# A helical minibinder against the Tn5 transposase dimerisation domain-containing protein

The target is a bacterial protein containing a transposase Tn5 dimerisation domain, and the sequence used here may be just one domain of it. The binding site combines helical surface with neighbouring loops.

Target sequence: MYLIIAWRIQSLTVLGRTTPELPCDAVLDPAEWQAVYVAIHRRPPPVIPPPLPTMLGWIARLGGHLGRKSDGPPGPQALWIGLQRARDLAWGMHLASDLHAHSTS

Starting binder, 73 residues: SNLSDKELDETGDKKNASFAKFQKAKAKIVALAAKVKKDPNDKKAIKEYKKTAKYAVRQFLLFTHHFMILANA

Modelled complex:
């Protein structure tokens, strides 16, 4: 289990560094990256997915990385925690949408 | 390791080929990202950008797969 999580974190980090123009939806589900966007910006997600490094920075903020210059780049723990929070947020937004649909019908 | 010398050489060749394909796709992504940024309504460029991005990720994952086989050999 932890090897699969470590591999994903390493892959995202390497892809973001080597291919900064990569759109985040090449590696993230729409539910995940859109939930992060809403949580960080409190705005509807854009039609064109943000670049992967930009999205990884927001995911790291969800995981506790403050992004100050003295902090340096985010570590794997911040990305791992942020990814888990992104999944929980996506699931919670899905449940809220289902509950809203039922209460309006 | 249960891999023969021939199988190790073939895996190394596949690793290098996947990485070379990834590097070529990366160059295309740079050009396509700039094109999409300049004209966000260019649906053809957006489609090619997303297609090239998914291809690049696939080649990167194949590279890591073959790399891990060799590392565990």

All structures and outcomes described here are computed predictions of the interface, not measurements.

The site runs along a target helix bearing Trp7, Ser11, Val14, Leu15 and Thr18, through a loop containing Thr19, Glu21, Leu22 and Pro23, and into a helical stretch at Asp25, Ala26 and Val27. Ile48 and Pro49 lie in a separate loop. In the starting binder, Phe22, Lys26, Ile29 and Ala33 meet the target from the first helix, and Tyr49, Lys50, Ala53, Val57 and Phe60 from the second. Each variant is made from, and compared with, the current lead, which is initially the starting binder.

## The loop around target Glu21

Predicted affinity falls with Tyr49Glu, in the binder's second helix. The tyrosine hydrogen-bonds to the backbone of target Glu21 and rests against Pro23, whereas the variant cannot be placed reliably on the target. Glutamate lacks both the ring and the hydroxyl donor, and its negative charge is probably unwelcome beside an acidic target residue.

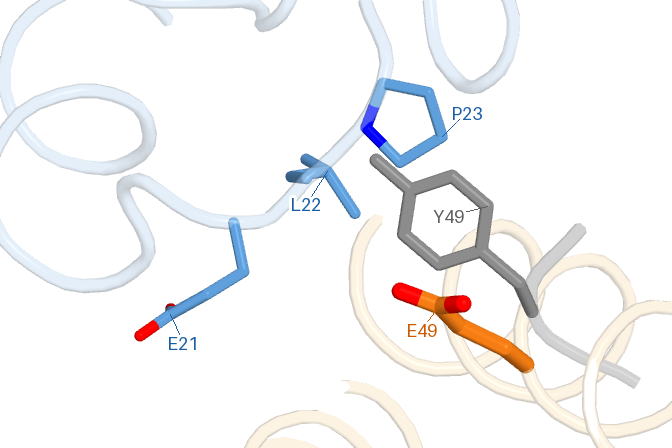
Binder Tyr49Glu near target Glu21, Leu22 and Pro23, with the old side chain in gray, the new one in orange and target residues in blue. Only one of the repeated predictions is pictured each time, with dashes for its possible hydrogen bonds; some don't hold up in repeat predictions, and the text doesn't count them.

Tyr49Lys puts the opposite charge at the same position, and predicted affinity again falls. No dependable binding arrangement emerges. Since neither charge substitutes for tyrosine, the likelier cause is the loss of a ring against target Pro23 together with a well-placed backbone hydrogen bond.

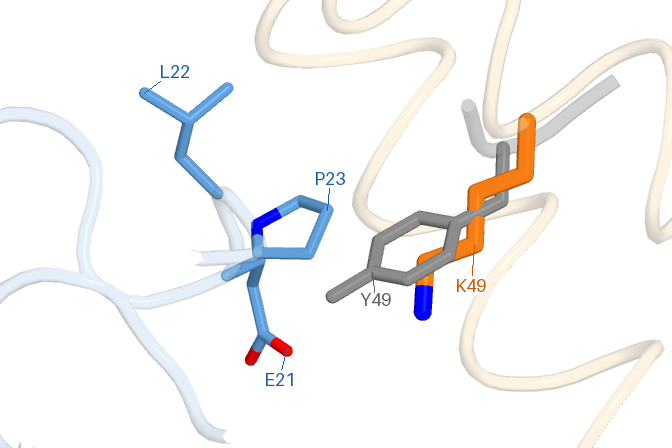
Binder Tyr49Lys beside target Glu21, Leu22 and Pro23.

In the first helix, Ile29Thr lowers predicted affinity. The isoleucine lies against target Thr19 and Glu21, while the threonine's contacts are uncertain. Threonine keeps a branched shape but is smaller and carries a hydroxyl, which suggests that nonpolar surface matters here even though the neighbouring target residues are polar.

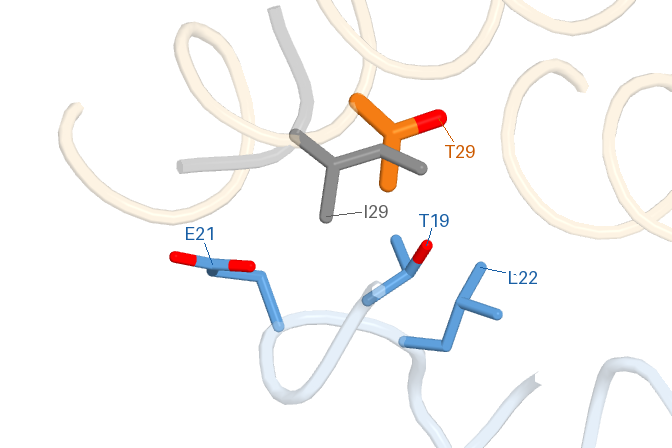
Binder Ile29Thr with target Thr19, Glu21 and Leu22.

With Ala33Lys, one turn farther along, predicted affinity drops. The small alanine sits against target Glu21. Lysine could in principle pair with that glutamate, but the modelled complex is too uncertain to show such a bond, and the longer side chain may simply lack room.

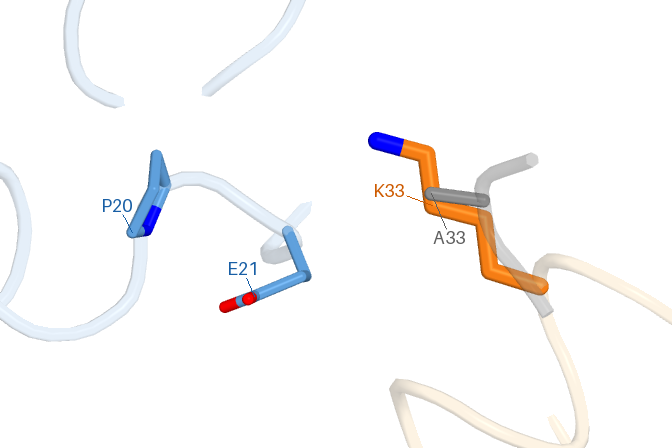
Binder Ala33Lys next to target Pro20 and Glu21.

Ile29Ala also brings a fall in predicted affinity. Only a methyl group remains where isoleucine reaches target Thr19 and Glu21, and the binder has no well-defined placement. Alanine is probably too short to fill the space between the helix and the loop.

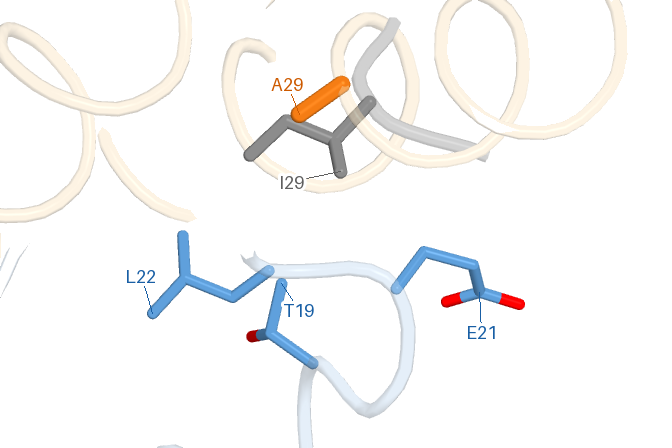
Binder Ile29Ala, overlaid on the earlier design's pose, with target Thr19, Glu21 and Leu22.

The change Ile29Leu reduces predicted affinity as well. Whether the contacts with target Thr19 and Glu21 survive is unclear, because the variant does not dock convincingly. Leucine matches isoleucine in size and is similarly nonpolar, but it branches one carbon farther from the backbone, so shape appears to count.

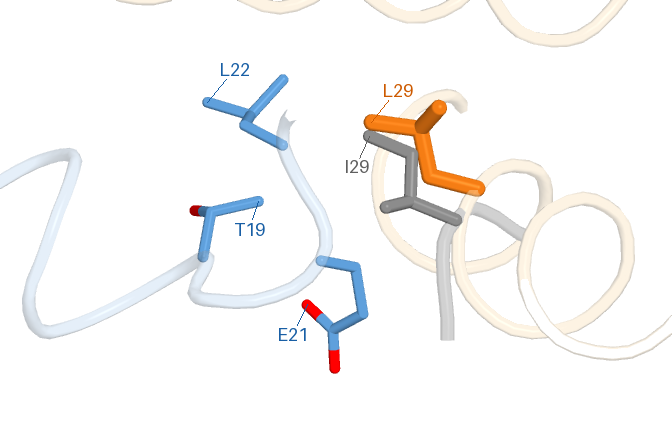
Binder Ile29Leu alongside target Thr19, Glu21 and Leu22.

With Ile29Val, predicted affinity rises. Valine keeps the contact with target Glu21 and exchanges Thr19 for the nonpolar Leu22, while binder Lys54 gains a contact with target Ala26. Like isoleucine, valine is nonpolar and branches at the beta carbon, next to the backbone, and its smaller size may let this binder settle more comfortably. This variant becomes the current lead.

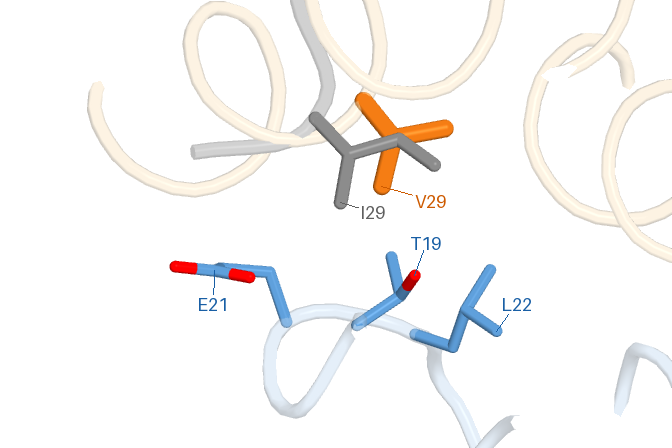
Binder Ile29Val shown with target Thr19, Glu21 and Leu22.

## Target Pro23 and the periphery of the interface

Ala53Val, in the second helix, causes a large fall in predicted affinity. The alanine's methyl group lies directly against target Pro23, and with valine no credible complex is obtained. A rigid proline ring can do little to make way, so the added bulk probably holds the surfaces apart.

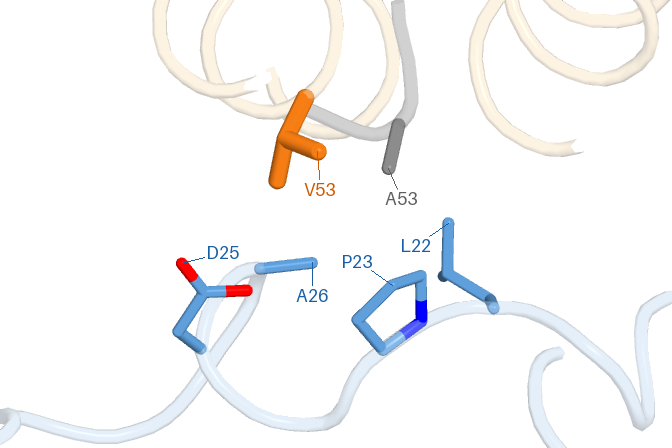
Binder Ala53Val among target Leu22, Pro23, Asp25 and Ala26.

Lys47Ala leaves predicted affinity about the same. Neither residue makes lasting contact with the target from this second-helix position, which fits the neutral result. A contact between binder His65 and target Trp7 disappears at no evident cost. The current lead keeps Lys47.

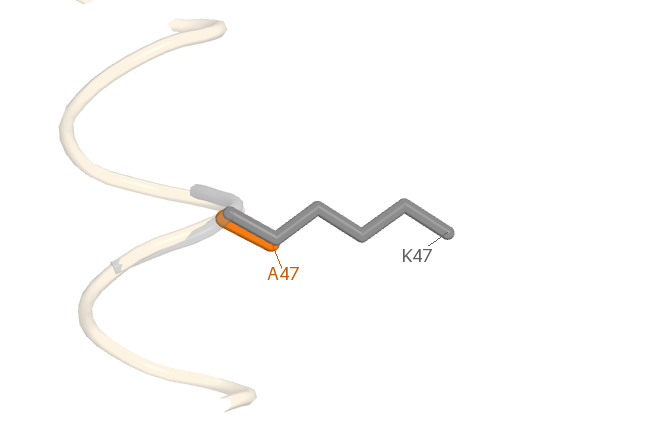
Binder Lys47Ala, with no target residue close enough to be drawn.

After the charge reversal Asp13Lys, predicted affinity is essentially unchanged. This first-helix position has no consistent partner on the target with either charge. Binder His65 again loses its contact with target Trp7, suggesting that this contact contributes little. The change is not carried forward.

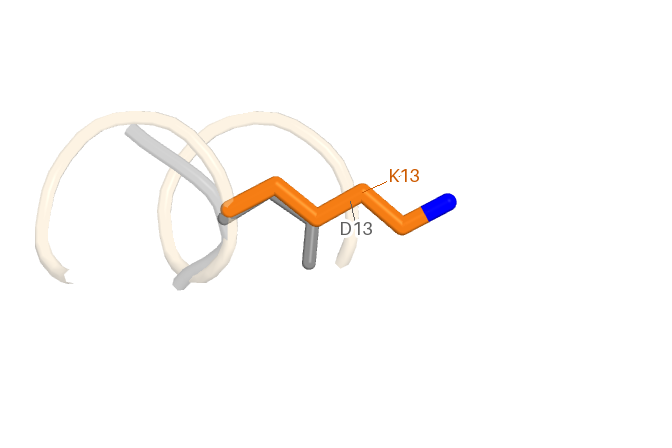
Binder Asp13Lys, too far from the target for any of its residues to appear.

Predicted affinity declines with Val36Met. The valine, in the first helix, only grazes target Ile48. A longer nonpolar side chain might be expected to extend that contact, but the variant's position on the target is unresolved, and the contacts do not explain the loss.

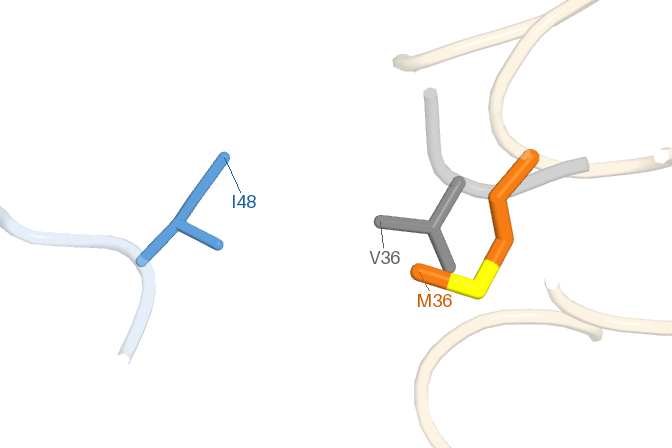
Binder Val36Met near target Ile48.

## The central loop and its adjoining helices

Val29His sends predicted affinity sharply down. Valine fits against target Glu21 and Leu22, whereas the histidine variant has no trustworthy bound structure. A flat, polar ring is probably a poor match for a space that accepts a compact, branched hydrocarbon.

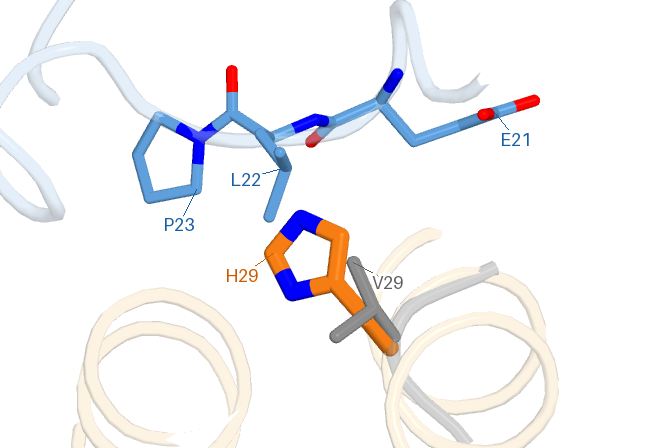
Binder Val29His, superimposed on the earlier design's pose, with target Glu21, Leu22 and Pro23.

For Ala53Phe, the fall in predicted affinity is also large. An aromatic ring replaces the small side chain facing target Pro23, and the binder's placement becomes uncertain. Valine and phenylalanine differ in shape but are both nonpolar and larger than alanine, which points to crowding as their shared problem.

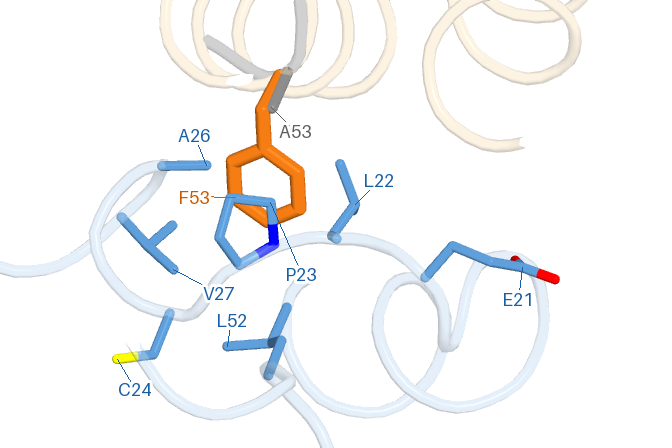
Binder Ala53Phe, overlaid on the earlier design's pose, with target residues including Leu22, Pro23, Ala26 and Val27.

Thr64Ile, farther along the second helix, lowers predicted affinity. Both side chains touch target Trp7, but the variant loses the contacts of binder Phe22 with target Leu15 and of binder His65 with Trp7. The larger isoleucine may shift the binder enough to loosen packing elsewhere, outweighing any benefit of more hydrocarbon beside the tryptophan.

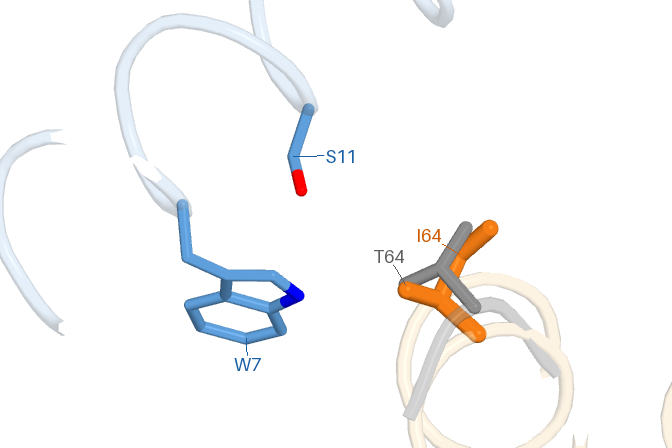
Binder Thr64Ile beside target Trp7 and Ser11.

Ala53Gly produces a large rise in predicted affinity. Where alanine presses on target Pro23, glycine only brushes Leu22, Pro23 and Ala26. The gains appear around it: binder Val36 and Tyr49 now pack against target Ile48, and binder Lys54 against Asp25. Along the target helix, binder Phe22, Phe60 and Thr64 lose contacts with Leu15, Ser11 and Trp7, respectively.

Glycine usually destabilises a helix, but here removing the methyl group plausibly lets the binder sit closer around the proline. That reading agrees with the heavy penalties for valine and phenylalanine. The variant, carrying Ile29Val+Ala53Gly, becomes the current lead.

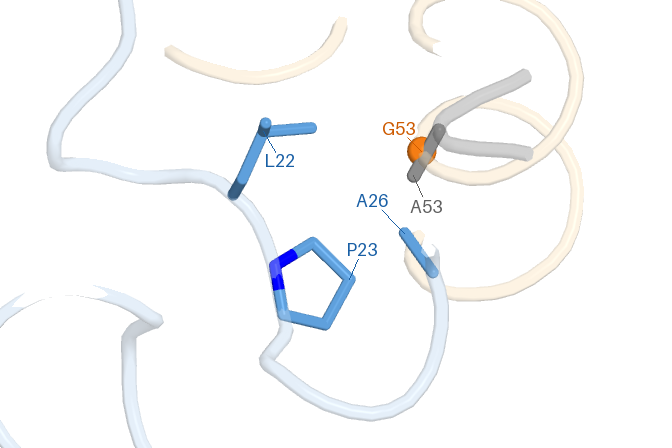
Binder Ala53Gly opposite target Leu22, Pro23 and Ala26.

Val29Ile restores the starting residue, and predicted affinity rises. In the lead containing Gly53, valine contacts only target Glu21. Isoleucine also reaches Leu22, and binder Phe22 regains its contact with target Leu15. The preference between valine and isoleucine thus reverses once position 53 is glycine, perhaps because the binder sits differently and the extra carbon now fits. This variant takes over as the current lead.

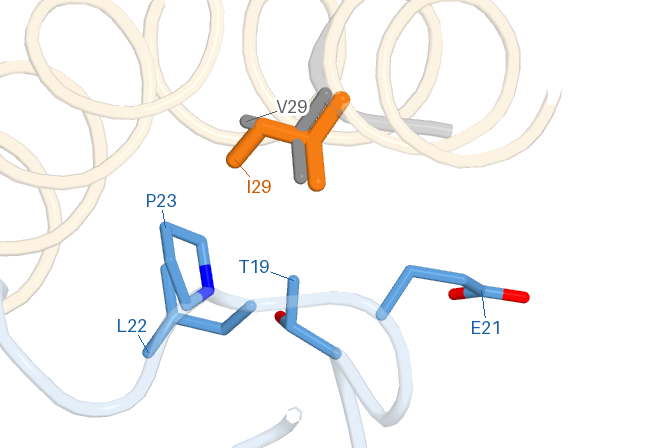
Binder Val29Ile with target Thr19, Glu21, Leu22 and Pro23.

Predicted affinity falls steeply with Ile29Met. Methionine retains the contacts with target Glu21 and Leu22 and adds Thr19 and Pro23, while binder Lys50 gains a salt bridge to target Asp25. The contacts alone therefore do not account for the result. One possibility is that a flexible, unbranched chain touches more of the loop but fits it less precisely than isoleucine.

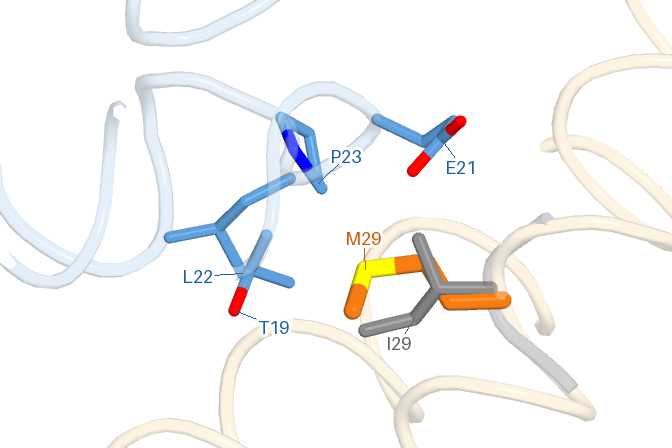
Binder Ile29Met near target Thr19, Glu21, Leu22 and Pro23.

With Phe60Tyr, predicted affinity holds roughly steady. Phenylalanine lies across target Ser11, Val14 and Leu15, and tyrosine keeps Val14 and Leu15 but not Ser11. The ring's packing against the nonpolar residues seems to be what matters, with no net benefit from the hydroxyl. The current lead retains Phe60.

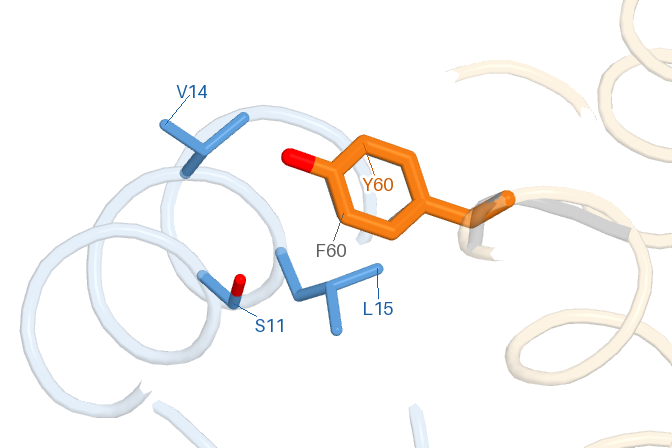
Binder Phe60Tyr alongside target Ser11, Val14 and Leu15.

## The whole interface

The best design differs from the starting binder only by Ala53Gly, since position 29 has returned to isoleucine. Its predicted affinity is far higher than at the start, and its interface is modelled with confidence.

Final binder: SNLSDKELDETGDKKNASFAKFQKAKAKIVALAAKVKKDPNDKKAIKEYKKTGKYAVRQFLLFTHHFMILANA

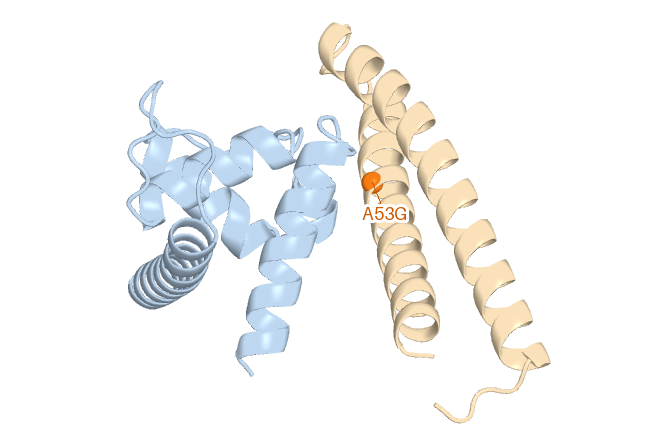
The final complex, with the target in pale blue, the binder in pale orange and the Ala53Gly position marked by orange spheres.

The predictions favor a binder that fits closely around the target's loop from Glu21 to Pro23. Binder position 53 does best as glycine, and both larger replacements tried for alanine are strongly disfavored. Position 29 calls for a nonpolar, beta-branched side chain: isoleucine alongside Gly53, or valine alongside Ala53. At position 49, tyrosine is preferred to either charged residue tried, offering a hydrogen bond to the backbone of target Glu21 and a ring against Pro23 and Ile48.

Around this centre, the modelled interface is largely nonpolar. Binder Val57 meets target Leu15, Leu22, Ala26 and Val27, binder Phe22 meets Leu15, and either phenylalanine or tyrosine at position 60 covers Val14 and Leu15. At the edges, binder Leu61 contacts target Trp7, and binder Val36 and Ile46 contact Ile48. Binder Lys26 hydrogen-bonds to the backbone of target Thr18, while binder Lys50 and Lys54 lie against Asp25, although no variant tests these lysines.

The predictions argue against added bulk at positions 33, 36, 53 and 64, and against polar, very short or differently shaped side chains at position 29. Altering charge away from the interface, at positions 13 and 47, makes little difference. Overall, they favor a close match of shape at the loop over larger side chains or additional contacts.